Changing an antibody against a DUF5133 domain, one residue at a time

An arginine, with its long arm and positively charged tip, sits on a loop just beyond a helix of the target, a DUF5133 domain-containing protein. The binder is an antibody Fv, and residues are numbered sequentially along each chain shown, rather than by an antibody convention. All structures and outcomes here are computed, and none is measured.

The target, possibly one domain of the full protein: MLMAHPAVLKNLIEQYDTLRILHAEDGSPEVQQRMDDVAYTLCVATGTRDVDAALIAARHQLPGARPEDDSLLTTT

The starting design: VH: EVKLEESGGGLVQPGGSMKLSCVASRFDITYALMNWVRQSPEKGLEWVAQIYPNLLGGATHYAESVKGRFTISRDDSKSSVYLQMNNLRAEDTGIYYCTGGRFKNWGQGTLVTVSA VL: DIVMTQAAPSVPVTPGESVSISCRSSKSLLDKNGIIDLYWFLQRPGQSPQLLIYRVSERASGVPDRFSGSGSGTAFTLRISRVEAEDVGVYYCMQTLDYPYTFGAGTKLELK

Modelled complex:
Amino acid sequence: MLMAHPAVLKNLIEQYDTLRILHAEDGSPEVQQRMDDVAYTLCVATGTRDVDAALIAARHQLPGARPEDDSLLTTT
Amino acid sequence: EVKLEESGGGLVQPGGSMKLSCVASRFDITYALMNWVRQSPEKGLEWVAQIYPNLLGGATHYAESVKGRFTISRDDSKSSVYLQMNNLRAEDTGIYYCTGGRFKNWGQGTLVTVSA
Amino acid sequence: DIVMTQAAPSVPVTPGESVSISCRSSKSLLDKNGIIDLYWFLQRPGQSPQLLIYRVSERASGVPDRFSGSGSGTAFTLRISRVEAEDVGVYYCMQTLDYPYTFGAGTKLELK
């Protein structure tokens, strides 16, 4: 699957960040399920194995990302 | 508490059509991949169709045995997934389950019987 | 299509004993990211399938720790320790590496 359009990635990141905060306040099964679904969809949209890798890949695709920022994470 | 509920099954003659519905409550399907799985004594559990979230283009996938005859669709505003089944055959007889959340959530199933 | 084989159609067990249920795939289920999306389900009589295990060994929420999964490549095992009456039903494995997603034929757990 090709990586999704930046606008879709931004939407998914915002939803994930919102749900992570909500989950900290309300750990209900419904909130957890929403968070899990968004995390998995992020993985699908970025071709990655877990949500942490998905967030890194997605943020790299957004405006303002620079290669040297990514290189610091990969070389050190 | 999370609930998927299928409806629309029943008796139909070969060559007929039927539309199944699946309504989610307390389960937001907007970001979920959704599936139909059917079960019969002869074939056991058989995956039928999948639909991706609309924000990923709503891509659909089908088992070869139903491709061209079945259409999966979603309406997130109604928290619903549908399976339009056309040109039904005896081999399509079974219990049809709606499932999502990476197969964590399953409905109770709806029986489809295709018989002359 | 990837064929999922559960060689034993049924397994009798005495309550309190442990049992293992096997599943084999016709090709390696390891994807390019190092993930194996191999699932186990229990279907109790008259009920829909219930997810027990995902990614070979991860227990779904609310599943007792007496259920465990293991395996790699093409060979997978579901282990049930201290079997209880509520464990009666049919156990299915499933893969989601390739379309169509495919299930094993099921292994029925029966109490003696």
């Amino acid at each position: 699957m090709l990586m999704a359009h930046p606008a879709v990635l931004k939407n998914l990141i915002e939803q994930y960040d919102t749900l992570r905060i909500l989950h900290a306040e309300d750990g209900s099964p419904e909130v957890q399920q929403r968070m899990d679904d968004v995390a998995y969809t992020l993985c699908v949209a970025t071709g990655t194995r877990d949500v942490d890798a998905a967030l890194i890949a997605a943020r790299h695709q957004l405006p303002g990302a620079r290669p040297e920022d990514d290189s610091l994470l990969t070389t050190t | 508490e999370v609930k998927l509920e299928e409806s629309g099954g029943g008796l139909v003659q070969p060559g007929g059509s039927m539309k199944l519905s699946c309504v989610a409550s307390r389960f937001d399907i907007t970001y979920a991949l959704m599936n139909w799985v059917r079960q019969s004594p002869e074939k056991g559990l058989e995956w039928v169709a999948q639909i991706y979230p609309n924000l990923l283009g709503g891509a659909t996938h089908y088992a070869e045995s139903v491709k061209g005859r079945f259409t999966i669709s979603r309406d997130d505003s109604k928290s619903s997934v549908y399976l339009q089944m056309n040109n039904l055959r005896a081999e399509d007889t079974g219990i049809y389950y709606c499932t999502g959340g990476r197969f964590k959530n399953w409905g109770q199933g709806t029986l489809v019987t295709v018989s002359a | 299509d990837i064929v999922m084989t559960q060689a034993a159609p049924s397994v009798p067990v005495t309550p309190g004993e442990s049992v293992s249920i096997s599943c084999r795939s016709s090709k390696s289920l390891l994807d390019k990211n190092g993930i194996i999306d191999l699932y186990w389900f229990l279907q109790r009589p008259g009920q829909s399938p219930q997810l027990l295990i995902y990614r070979v060994s991860e227990r779904a929420s609310g599943v007792p720790d007496r259920f465990s999964g293991s395996g790699s490549g093409t060979a997978f095992t579901l282990r049930i320790s201290r079997v209880e009456a509520e464990d009666v039903g049919v156990y299915y494995c499933m893969q989601t590496l390739d379309y169509p997603y495919t299930f094993g034929a099921g292994t029925k757990l029966e109490l003696k």

The starting design has no reliable predicted pose on the target. It is the current lead until a variant outranks it.

Is heavy-chain L55G, in CDR-H2, a gain or a loss for predicted binding?

Result: Seemingly a loss. Glycine removes the side chain and loosens the backbone. Neither version has a dependable pose, so no particular contact can be blamed.

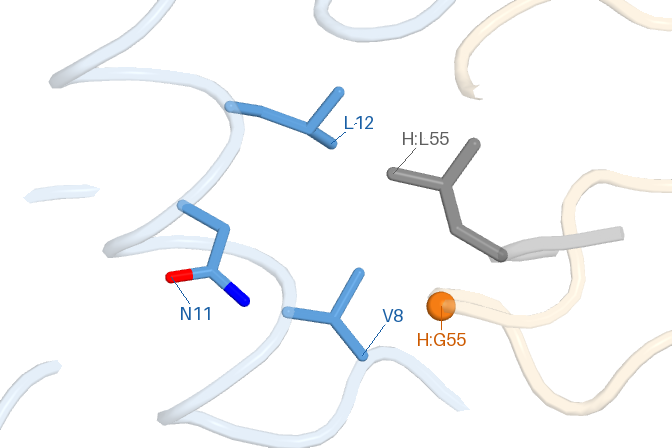
Heavy-chain L55G with target V8, N11 and L12; in the close-ups the old side chain is gray, the new one orange and target residues blue. Each close-up shows one of several predicted models, with close polar atoms joined by dashes; the text follows the consensus of the predictions, so the two can differ.

What is the effect of heavy-chain L55Y on modelled binding?

Result: Negative. Tyrosine brings a broad aromatic ring and a hydroxyl, but the placement stays uncertain and offers no explanation.

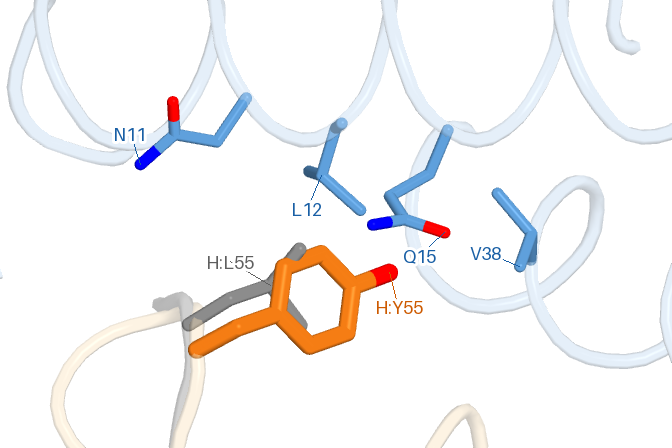
Heavy-chain L55Y with target N11, L12, Q15 and V38, the old binder laid onto the new pose.

Would heavy-chain L56F, next door in CDR-H2, make a stronger or a weaker predicted binder?

Result: Weaker, it seems. Phenylalanine keeps the position hydrophobic while making it larger and flatter, and the antibody still finds no settled position.

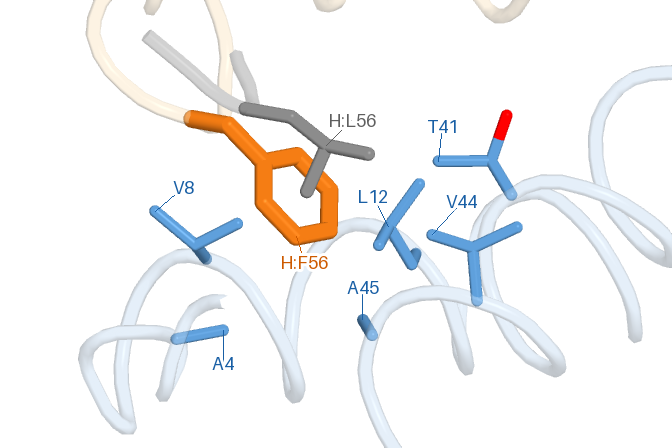
Heavy-chain L56F with target A4, V8, L12, T41, V44 and A45.

Does heavy-chain L56E count as a gain or a loss in the prediction?

Result: Apparently a loss. A negative charge replaces a greasy side chain, with no trustworthy pose to show what either one touches.

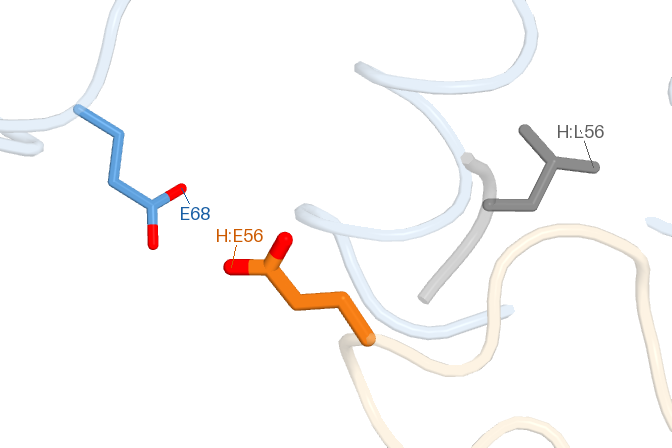
Heavy-chain L56E with target E68, the old binder laid onto the new pose.

How does heavy-chain L55M affect computed binding?

Result: Negatively. Methionine is about as hydrophobic as leucine, though unbranched and more flexible. The pose remains unresolved.

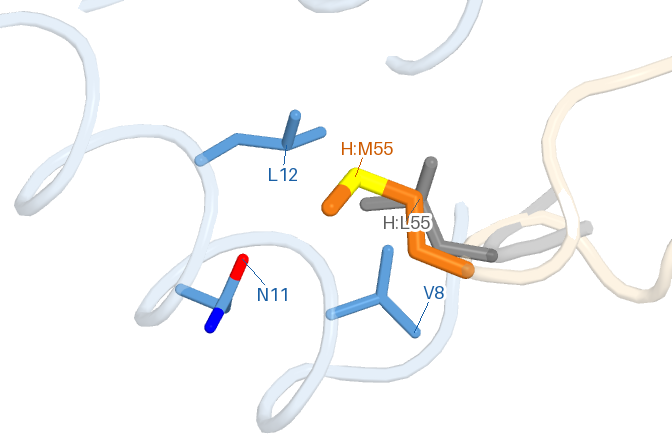
Heavy-chain L55M with target V8, N11 and L12.

Is heavy-chain L55K expected to bind more strongly or more weakly?

Result: More weakly, it seems. Lysine adds length and a positive charge, again without a reliable pose. The starting design remains the current lead.

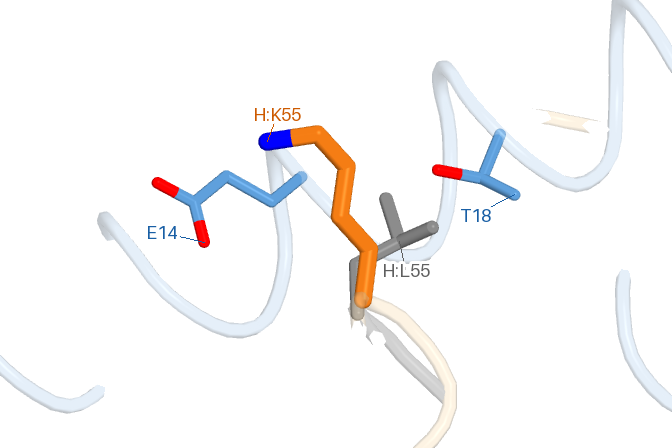
Heavy-chain L55K with target E14 and T18, the old binder laid onto the new pose.

Would you call heavy-chain L55I a gain or a loss for predicted binding?

Result: Seemingly a gain. A credible pose appears, with heavy-chain I55 resting against V8, N11 and L12 on the target's first helix. Isoleucine has the same atoms as leucine but branches closer to the backbone. Since leucine and methionine both do less well, hydrophobicity alone is not enough, and the stiffer, compact shape probably suits this patch. The variant becomes the current lead.

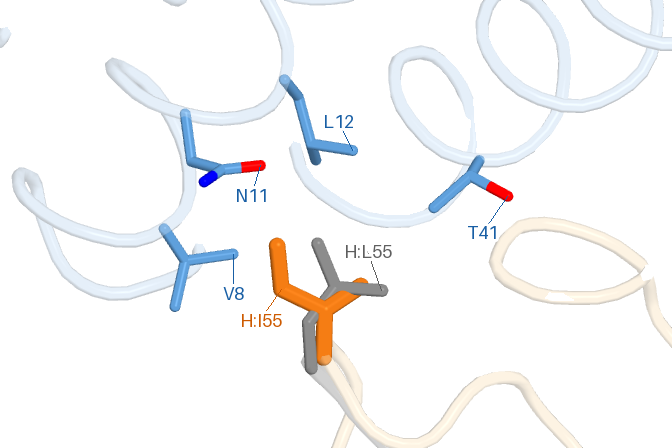
Heavy-chain L55I with target V8, N11, L12 and T41.

What is the modelled effect of light-chain N33H, in CDR-L1?

Result: Positive. The asparagine only grazes target G47, T48 and R49, the loop that carries the arginine. Histidine lies against T48 and R49 and makes a backbone hydrogen bond with R49. Its flat ring likely offers the loop more surface while staying polar enough for that setting. This change joins heavy-chain L55I in the current lead.

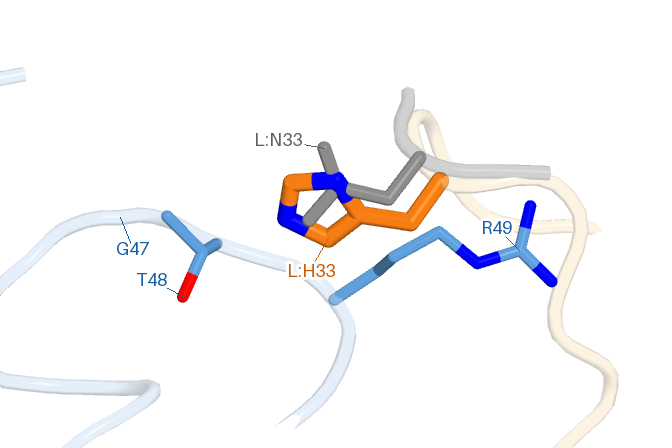
Light-chain N33H with target G47, T48 and R49.

Would heavy-chain L33F, in CDR-H1, be a stronger or a weaker candidate for binding?

Result: Much stronger, by prediction. Leucine touches only target Y40, whereas phenylalanine covers Y40, T41 and V44. These lie together on one face of a helix, where an aromatic ring and several methyl groups plausibly suit a broad nonpolar partner.

Contacts also appear at a distance. Light-chain D31 and D37 form salt bridges with target R49, and light-chain R55 hydrogen bonds to its backbone. The ring may therefore help seat the whole antibody. The change is carried into the current lead.

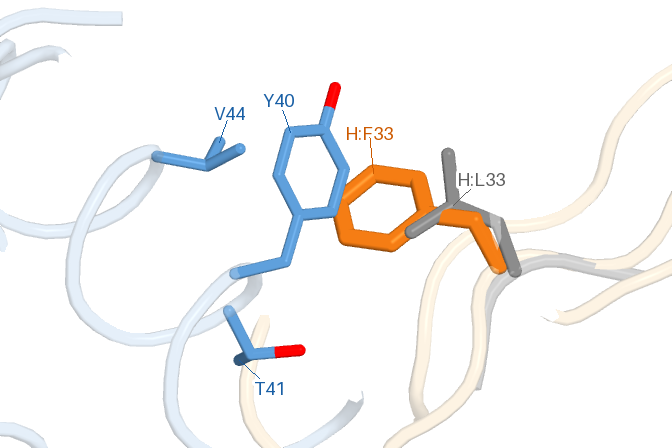
Heavy-chain L33F with target Y40, T41 and V44.

Is heavy-chain L56K a gain or a loss for computed binding?

Result: Seemingly a large loss. In the current lead, heavy-chain L56 nestles against target T41, V44 and A45, and with lysine there is no longer a reliable pose. These small, uncharged residues offer nothing to balance a charge, so covering them with lysine is probably costly.

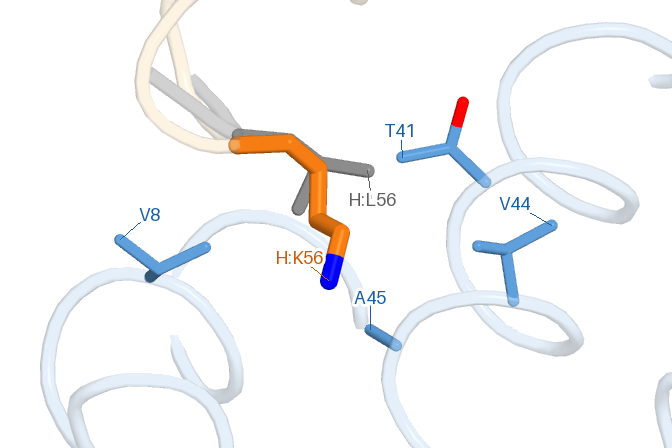
Heavy-chain L56K with target V8, T41, V44 and A45.

What does heavy-chain R102N, in CDR-H3, do to predicted binding?

Result: The effect is negative. The arginine lies against target Y40, while the shorter asparagine hardly reaches it. A new hydrogen bond from heavy-chain N105 to target Q33 does not make up the difference. Arginine's long arm and flat tip can both pack on an aromatic ring, and that coverage is likely what is missed.

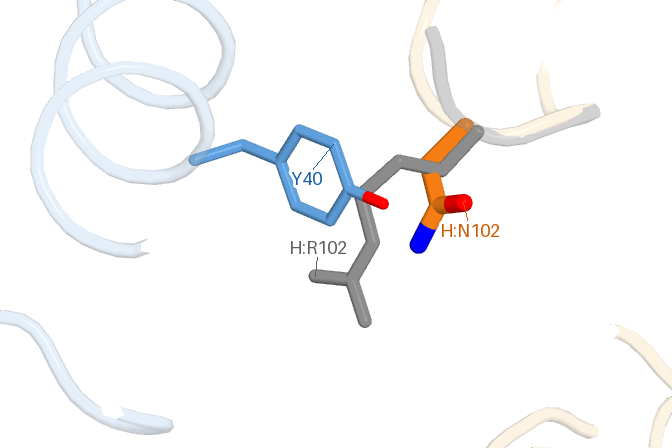
Heavy-chain R102N with target Y40.

Should heavy-chain Y31K, in CDR-H1, be expected to strengthen or weaken binding?

Result: It weakens predicted binding greatly. The tyrosine hydrogen bonds to target N11, packs against L12, Q15, D37 and V38, and makes a backbone hydrogen bond with T41, so it spans two helices. With lysine the pose becomes uncertain. Although target D37 offers an opposite charge, a thin, flexible chain apparently cannot replace a ring with a polar tip.

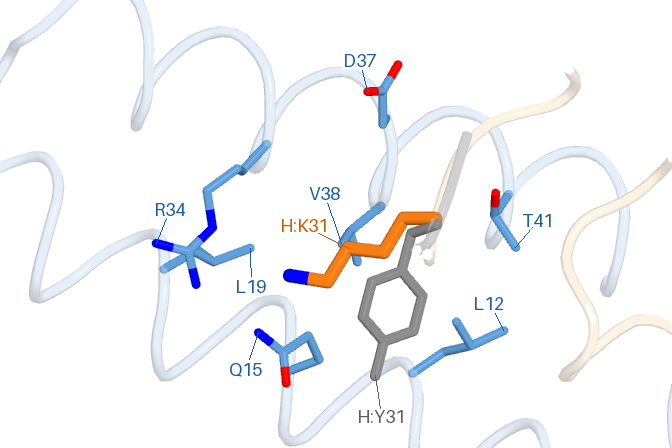
Heavy-chain Y31K with target L12, Q15, L19, R34, D37, V38 and T41, the variant laid onto the earlier design's pose.

Is light-chain D31Q, in CDR-L1, a gain or a loss in the model?

Result: Seemingly neither; a wash. The aspartate forms a salt bridge with target R49, while glutamine keeps no steady contact. The bridge from light-chain D37 to R49 goes too, but so does a close approach between the positive charges of light-chain R55 and target R49. Lost attraction and relieved repulsion may roughly cancel. The current lead keeps its aspartate.

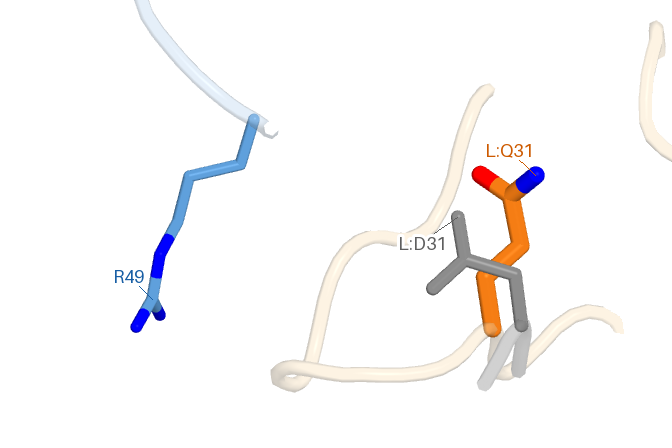
Light-chain D31Q with target R49.

What is the predicted effect of heavy-chain L56W?

Result: Negative, and strongly so. Leucine's packing on target T41, V44 and A45 gives way to an unreliable pose. Tryptophan is probably too bulky here. With phenylalanine and glutamate also ranking lower in the starting design, and lysine in the current lead, this position appears to favor a moderate, uncharged, aliphatic side chain.

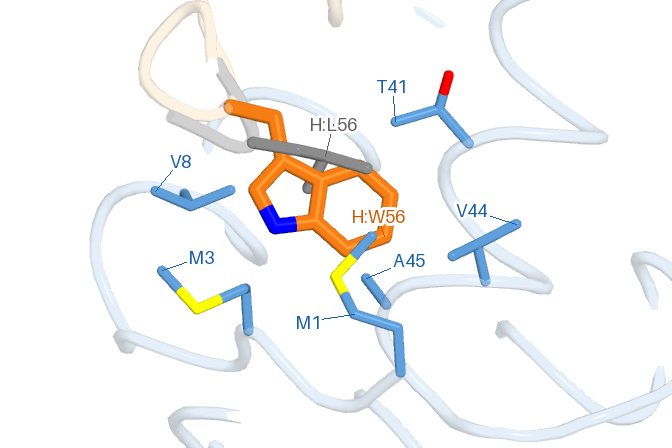
Heavy-chain L56W with target M1, M3, V8, T41, V44 and A45.

Would light-chain D31Y make a stronger or a weaker modelled binder?

Result: Weaker, it seems. Tyrosine trades the salt bridge with target R49 for packing against it, and light-chain R55 no longer holds its like charge close to R49. Losing the bridge cannot be the whole reason, because glutamine loses it at no clear cost. The ring may be awkward in this loop, but the contacts do not settle the matter.

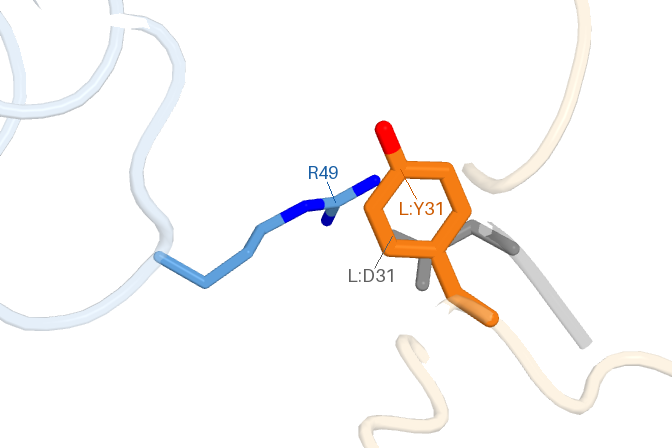
Light-chain D31Y with target R49.

The best design overall carries heavy-chain L55I, heavy-chain L33F and light-chain N33H. It ranks far above the start, and its predicted interface is moderately confident.

Its sequence: VH: EVKLEESGGGLVQPGGSMKLSCVASRFDITYAFMNWVRQSPEKGLEWVAQIYPNILGGATHYAESVKGRFTISRDDSKSSVYLQMNNLRAEDTGIYYCTGGRFKNWGQGTLVTVSA VL: DIVMTQAAPSVPVTPGESVSISCRSSKSLLDKHGIIDLYWFLQRPGQSPQLLIYRVSERASGVPDRFSGSGSGTAFTLRISRVEAEDVGVYYCMQTLDYPYTFGAGTKLELK

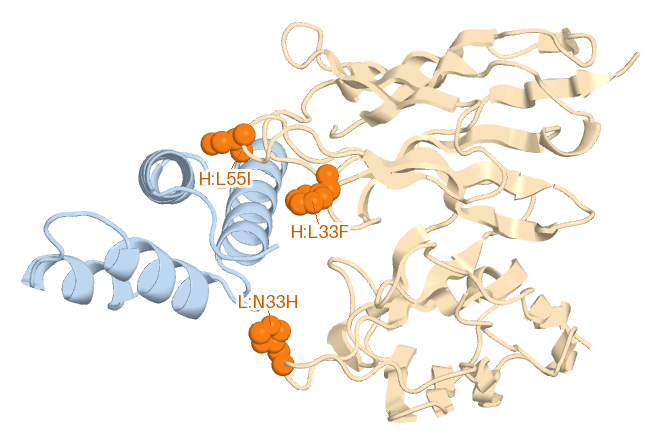
The whole final complex, with the target pale blue, the binder pale orange and the side chains that differ from the start as orange spheres.

What does this target want from a binder? On its helices, the predictions favor closely fitted, mostly nonpolar side chains. That means isoleucine at heavy-chain 55 against target V8, N11 and L12, leucine at heavy-chain 56 against T41, V44 and A45, and phenylalanine at heavy-chain 33 across Y40, T41 and V44. They also favor keeping heavy-chain Y31, which spans the two helices, and the long reach of heavy-chain R102 to target Y40.

At the target's loop, they favor histidine at light-chain 33, which in the final model packs on R49 and hydrogen bonds to the backbone of G47. Light-chain D31 and D37 pair with R49, although glutamine serves about as well at light-chain 31. Heavy-chain R26, D28 and K104 form salt bridges with target E30, R34 and D36 respectively, but no variant tests their worth.

The predictions argue against charges or large rings at heavy-chain 55 and 56, glycine or methionine at heavy-chain 55, lysine at heavy-chain 31, shortening heavy-chain 102 to asparagine, and tyrosine at light-chain 31.